Q: An isoleucine on an exposed strand lies at the center of this site, with a minibinder's backbone running beside it and phenylalanines against its side chain. It belongs to an ATP synthase F1 delta/epsilon subunit N-terminal domain-containing protein from Candidatus Woesebacteria.

The target is MKPQGLYLRVRNREQLVFDGPVKSVTSFNEKGEFDVLPQHANFISLVRRFLAFRDTANQKREIRLDSAIMRVIRGYVDVYLGIKK

The 75-residue starting binder is EISLEELFRLNPNFKEAFLFALRKFAKENGADIELYDGEDPPFFSIFFPDDFSDEAIESFFEFFDKVIEYLLKRR

Predicted structure:
Amino acid sequence: MKPQGLYLRVRNREQLVFDGPVKSVTSFNEKGEFDVLPQHANFISLVRRFLAFRDTANQKREIRLDSAIMRVIRGYVDVYLGIKK
Amino acid sequence: EISLEELFRLNPNFKEAFLFALRKFAKENGADIELYDGEDPPFFSIFFPDDFSDEAIESFFEFFDKVIEYLLKRR
Repeated sequence: MKPQGLYLRVRNREQLVFDGPVKSVTSFNEKGEFDVLPQHANFISLVRRFLAFRDTANQKREIRLDSAIMRVIRGYVDVYLGIKK
Repeated sequence: EISLEELFRLNPNFKEAFLFALRKFAKENGADIELYDGEDPPFFSIFFPDDFSDEAIESFFEFFDKVIEYLLKRR
């Protein structure tokens, strides 16, 4: 229902770490810190160091990560933490 | 427990095969790919056109897991 925001799902092999609407998502790529835009970008990318986001109450949260795969499709952001456990 | 970063650092021959698999995935799905080969694991981004197949994107993580398993068996 909220076309202006993003929806974030963060998971590893065993469990869902976060699942909910967010106002922003920020991570780290080769060019440094970047923001995920709610526009028409559809991509799959490797990200590292951190995943930061603001929930709908505008509270900032941060998860440390080594390397993770991020999938961005039409405002849905899926982040997979670690493949080998 | 091992991270992707540590896995590629311990197995330097994975990078070329991994990049090849990513290019093949992008080509098969009509997507553009950018590779940044200066890191282990390399940064990559796969960009899909507006008329992309949802099924292909949804299956990426299964594809990725299979590639990692294949590379581990080959070392």

How do they meet?

A: That isoleucine is target I44. The binder's second strand pairs with the target's backbone there and at L46, while its third helix covers target I69, R71, I73 and Y80. Every structure and outcome here is computed, and none has been checked by experiment.

Q: What does F43P+S45D do? Binder F43 rests against target F28, N29, E30, L46 and R48, and binder S45 hydrogen-bonds to target S45.

A: The mutant is computed to be strongly unfavorable, with no dependable placement on the target. Proline may distort the pairing strand, and aspartate may repel target E30.

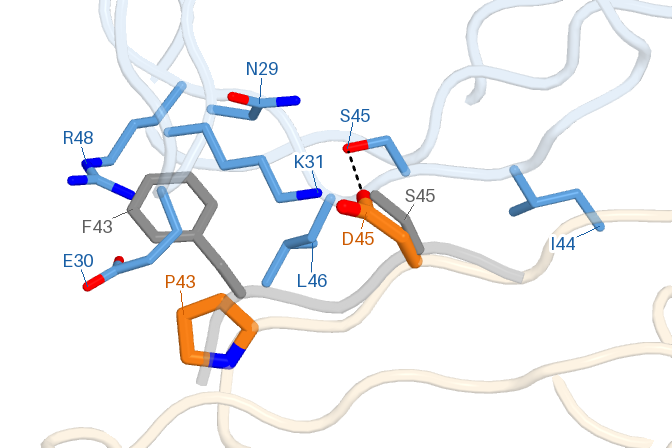
F43P+S45D near target N29, E30, S45, L46 and R48, with old side chains gray, new ones orange and target residues blue. Dashes in these pictures mark polar contacts in a single prediction; the text counts only contacts that most of the models share.

Q: And P41Q+F61W?

A: Binder P41 touches target L46 and bonds to R48 through its backbone, while F61 lies on target I69, R71 and Y80. The pair comes out far behind in the prediction. Glutamine hydrogen-bonds to target R48 and tryptophan keeps the same neighbors, but binder E39 loses its salt bridge to R48. A rearranged loop or an oversized ring could be responsible.

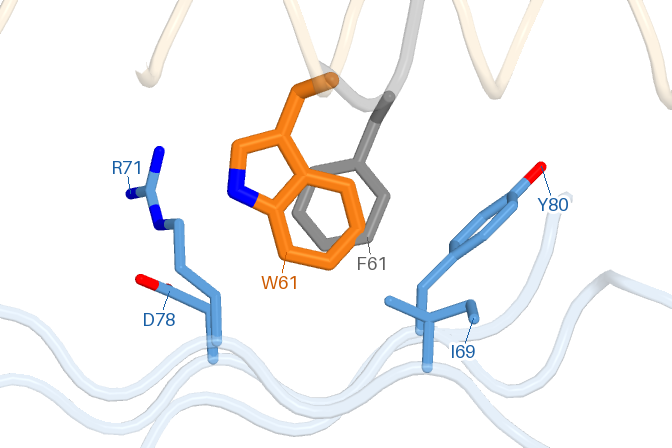
F61W beside target I69, R71 and Y80.

Q: E39D+F44I shortens that bridging glutamate and replaces a ring touching target S45, L46 and I69. What happens?

A: This mutant is much less likely to bind, by the model, and its position is uncertain. Aspartate may fall short of target R48, and isoleucine may fill the ring's space poorly.

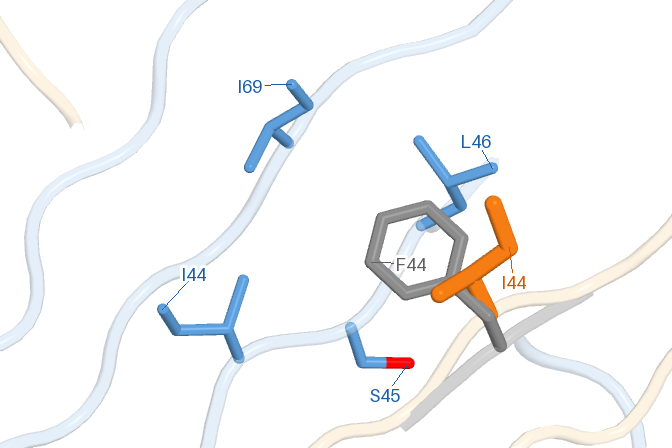
F44I with target I44, S45, L46 and I69.

Q: In I2V+F60Y, binder I2 has no lasting target contact, and F60 leans on target I44. How does it fare?

A: It comes out behind in the prediction. Valine grazes target G82 and I83, tyrosine only brushes I44, and binder L4 leaves target I83. The added hydroxyl may suit this nonpolar patch poorly.

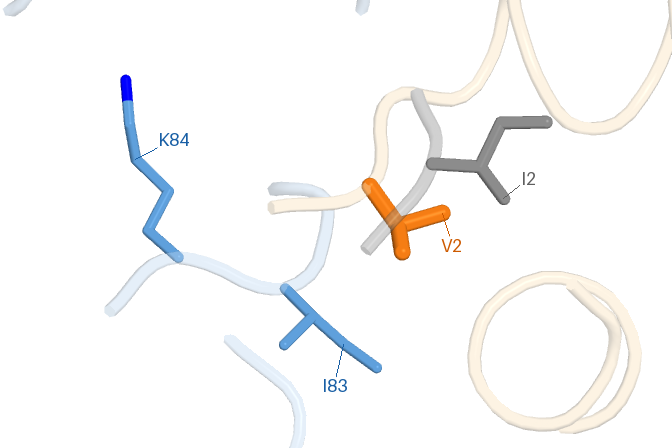
I2V near target I83 and K84.

Q: What about P41F+I46E? The proline sits by target L46 and R48, and binder I46 pairs backbones with target I44.

A: The change is computed to be highly unfavorable, and no reliable complex emerges. Glutamate could make the same backbone bonds, so the trouble may be its charge in nonpolar surroundings, or the bulky ring in the loop.

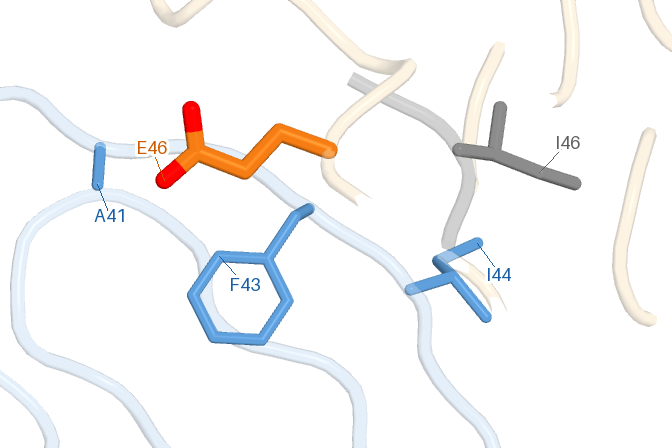
I46E, laid onto the earlier design's pose, with target A41, F43 and I44.

Q: F43L+I57V trims the ring lying between target E30 and L46, and an isoleucine touching target R71 and I73. What follows?

A: The mutant comes out ahead in the prediction and becomes the working design. Leucine keeps the ring's neighbors except target F28, and valine keeps I73. Elsewhere, binder E1 forms a salt bridge with target R13, E34 meets target E30 and K31, and E5 moves away from the like charge of target D66. Smaller nonpolar side chains may let the binder settle more comfortably, though neither mutation can be credited alone.

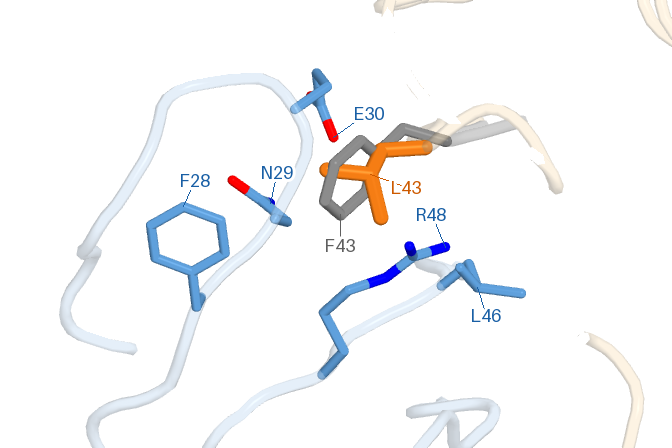
F43L among target F28, N29, E30, L46 and R48.

Q: How does F18I+L72E compare with that? Binder F18 makes no regular target contact, and L72 rests on target K85.

A: It is less likely to bind, by the model. Isoleucine stays away from the target, glutamate only skims target R13 and I83, and binder E1 loses its bridge to R13. Leucine may suit the lysine's hydrocarbon stem better, or F18I may disturb the binder's fold.

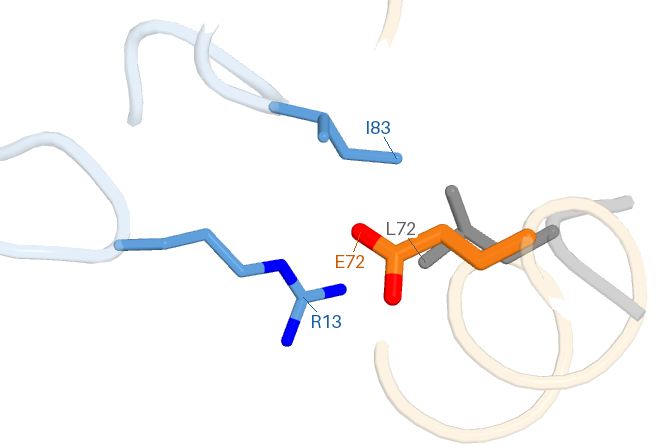
L72E near target R13 and I83, with the old binder laid onto the new pose.

Q: And F44V+L72E, giving up the ring on target L46 and the leucine on target K85?

A: This pair is computed to be very unfavorable and has no settled position. The previous mutant stays docked despite L72E, so suspicion falls on F44V. Valine favors strands, but supplies much less packing surface than phenylalanine.

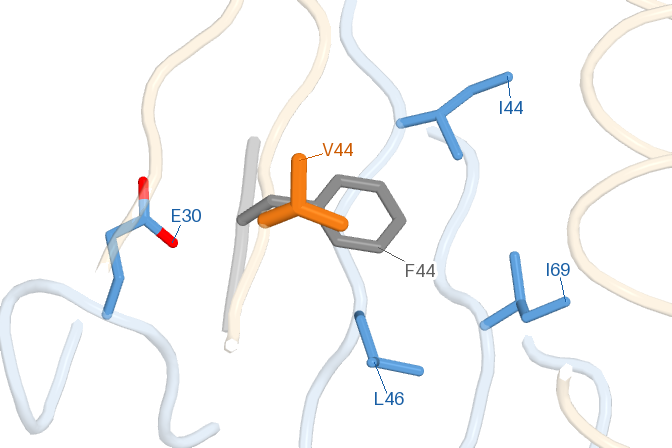
F44V with target E30, I44, L46 and I69.

Q: What does F47Y+F52L give?

A: Binder F47 touches target A41 and F43, and F52 covers target N42, I73 and R74. The mutant falls far behind in the prediction. Tyrosine retains target F43, but leucine hardly reaches R74, and the bridge from binder E1 to target R13 disappears. Uncovering target I73 is a plausible cost, though the new hydroxyl may contribute.

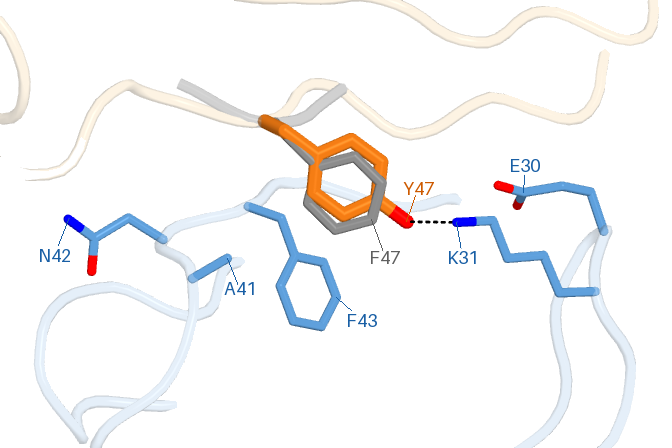
F47Y near target A41, N42 and F43.

Q: P41L+R75Q replaces the proline whose backbone bonds to target R48, and an arginine with no steady partner on the target. Any effect?

A: It comes out about level in the prediction, so the working design stands. Leucine lies against target L46, perhaps offsetting the lost backbone bond, and glutamine stays clear of the target. Proline is apparently not essential here.

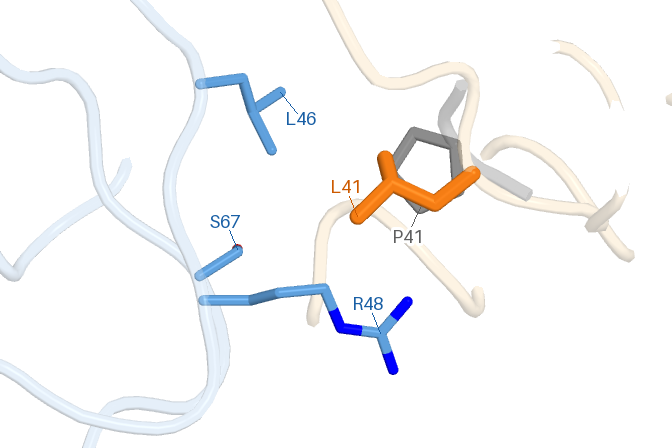
P41L beside target L46 and R48.

Q: I46V+F60S changes two neighbors of target I44, one pairing with its backbone and one packing against it. What is the result?

A: The mutant is far less likely to bind, by the model. Valine keeps the backbone pairing, but serine only grazes target I44 and R71, and the binder shifts. Shrinking both side chains probably leaves a gap that the move cannot make good.

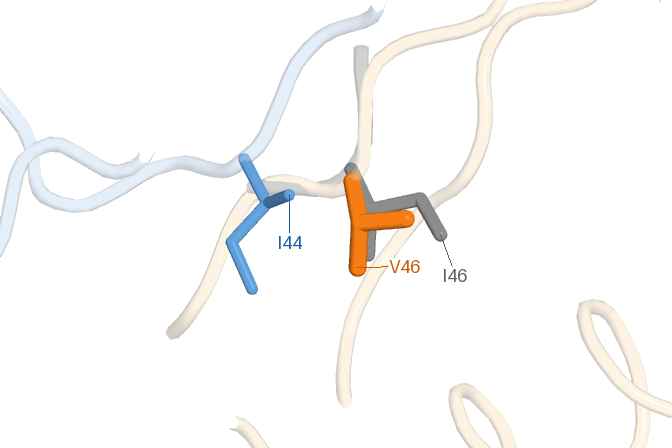
I46V next to target I44.

Q: What of P42W+L43Q? Binder P42 just brushes target L46, while L43 touches target N29, E30, L46 and R48.

A: The combination is computed to be strongly unfavorable. Tryptophan packs against target L46 and glutamine hydrogen-bonds to E30 and R48, yet binder E1 and E34 lose contacts with target R13 and E30. The new bonds may not repay burying a polar group, and losing proline may loosen the loop.

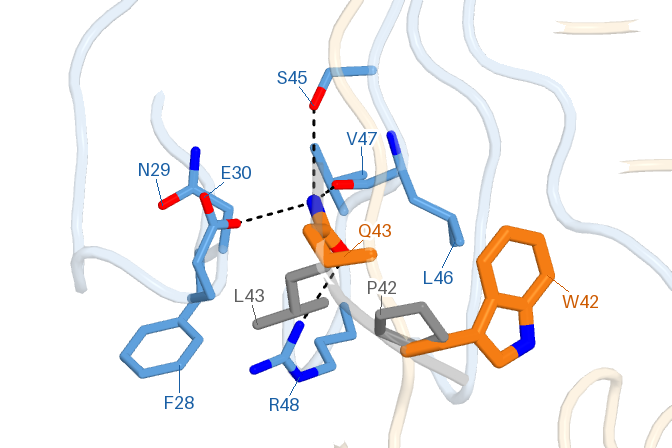
P42W+L43Q among target F28, N29, E30, L46 and R48.

Q: And E34S+P42L, replacing that lightly touching proline and a glutamate that lies by target E30 and bridges to K31?

A: The pair comes out behind in the prediction. Serine hydrogen-bonds to target E30, and leucine still scarcely meets L46. The bridges to target K31, R13 and R48 all go, which probably outweighs the new bond.

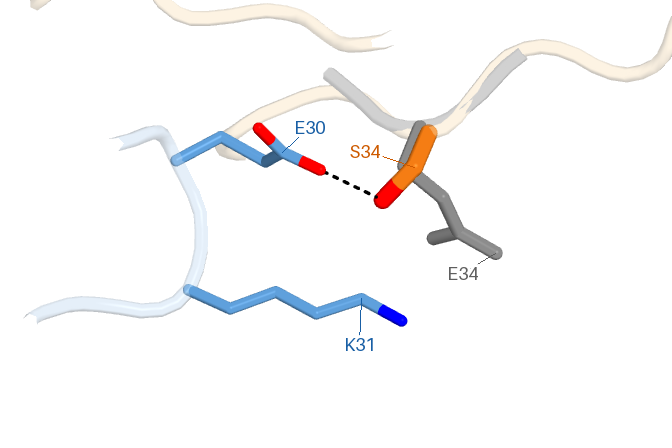
E34S beside target E30 and K31.

Q: How does R9E+S45T do? Binder R9 has no lasting target contact, and binder S45 now hydrogen-bonds to target N29, E30 and S45.

A: It is computed to be favorable, and both mutations enter the working design. Threonine keeps those bonds and adds packing against target F43 and S45, while binder I2 pairs backbones with target K85. Threonine's methyl group and liking for strands offer an explanation. E9 stays off the target, but its charge could also help with so basic a site.

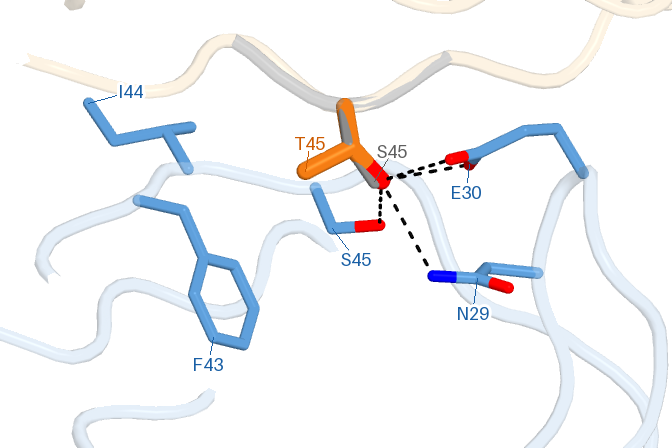
S45T with target N29, E30, F43 and S45.

Q: What does F44V+L72E do on this background, where the old residues still touch target L46 and K85?

A: Again it is much less likely to bind, by the model, with no trustworthy placement. The recent gains apparently cannot cover the loss of these large nonpolar side chains.

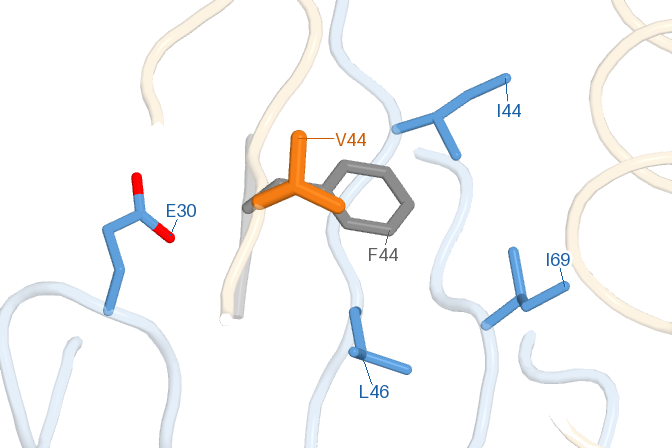
F44V near target E30, I44, L46 and I69.

Q: And F47Y+F48L?

A: Binder F47 lies on target F43, while F48 packs against target N42 and I44 and pairs backbones with N42. The mutant comes out far behind in the prediction. Both replacements keep those partners, so the local contacts don't explain it. Farther away, binder E1, I2 and L4 lose their hold on target R13, K85 and L46, respectively.

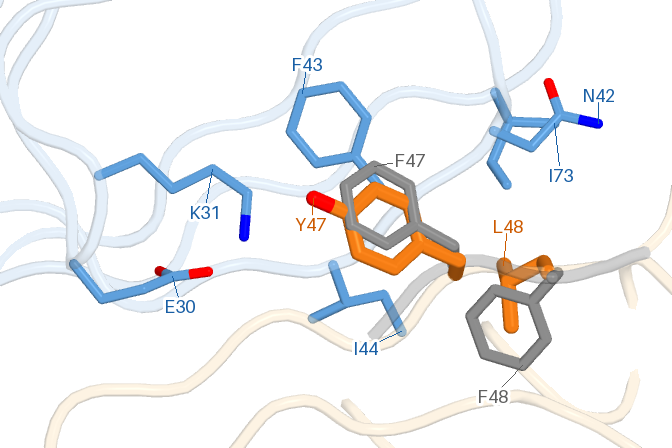
F47Y+F48L with target N42, F43, I44 and I73.

Q: Y36I+R75Q replaces a tyrosine resting on target E30, plus the arginine that stays off the target. How does that go?

A: It is computed to be very unfavorable. Isoleucine still touches target E30, but binder E34 now sits close to that like charge, and the binder's N-terminus loses contacts with target R13 and K85. Since R75Q also appears in a neutral mutant, Y36I is the likelier cause.

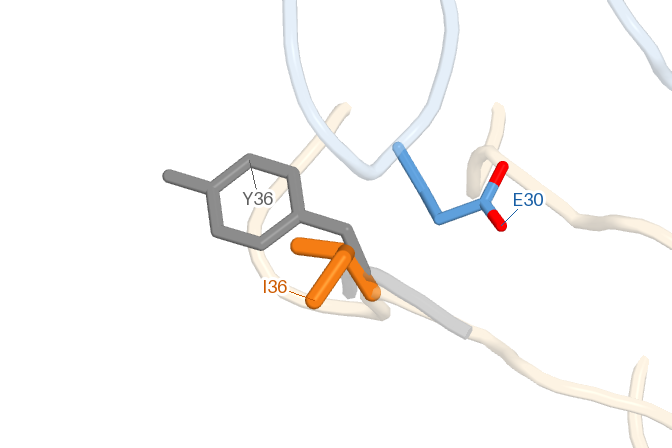
Y36I against target E30.

Q: What about P42Q+I68V? The proline grazes target L46 and R48, and binder I68 rests on target K85.

A: The mutant is far less likely to bind, by the model, and cannot be placed with confidence. Proline may help by shaping the loop into the pairing strand, though valine's shorter reach could also matter.

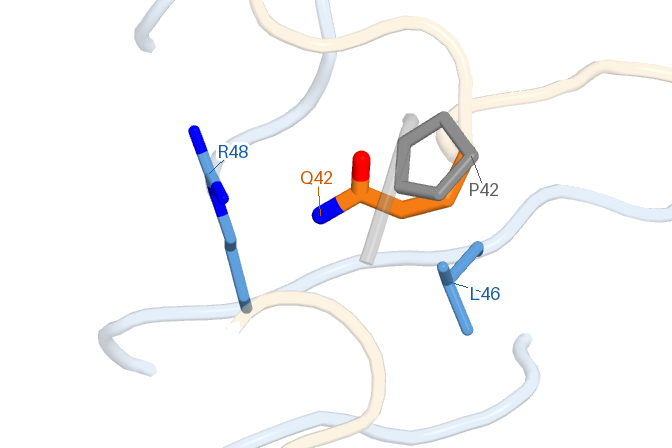
P42Q near target L46 and R48.

Q: Which design is best overall?

A: The working design with R9E+F43L+S45T+I57V, which comes out far ahead of the start in the prediction and has a confidently modelled interface.

Its sequence is EISLEELFELNPNFKEAFLFALRKFAKENGADIELYDGEDPPLFTIFFPDDFSDEAVESFFEFFDKVIEYLLKRR

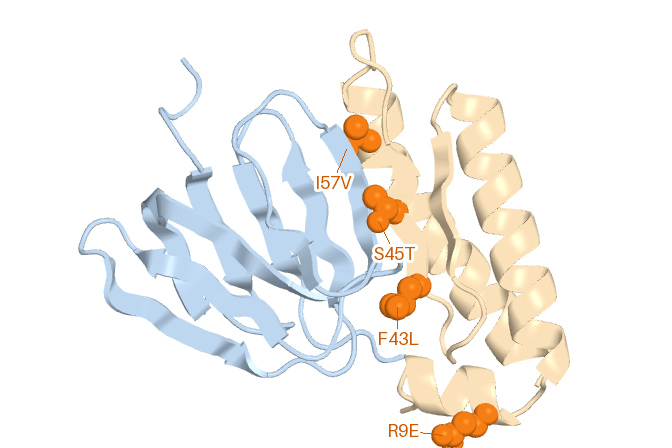
The whole final complex, with the target pale blue, the binder pale orange and side chains that differ from the start as orange spheres.

Q: What does this target want from a binder?

A: The predictions favor a strand pairing with target N42, I44 and L46 through binder positions 48, 46 and 44. Along it they favor nonpolar leucine at 43, phenylalanine at 44, isoleucine at 46, and threonine at 45, which both hydrogen-bonds and packs. Binder phenylalanines 47, 48, 52, 60 and 61, with V57, cover the patch around target F43, I44, I69 and I73. At the rim, binder E1, E34, E39, D54 and E58 meet the positive charges of target R13, K31, R48, R74 and R71.

Because the mutations come in pairs, individual preferences remain inferences. Binder position 41 appears to accept leucine, but the predictions favor keeping Y36, P42 and L72. They disfavor proline or new charges in the pairing strand, shrinking rings other than binder F43, and adding hydroxyls at 47 or 60.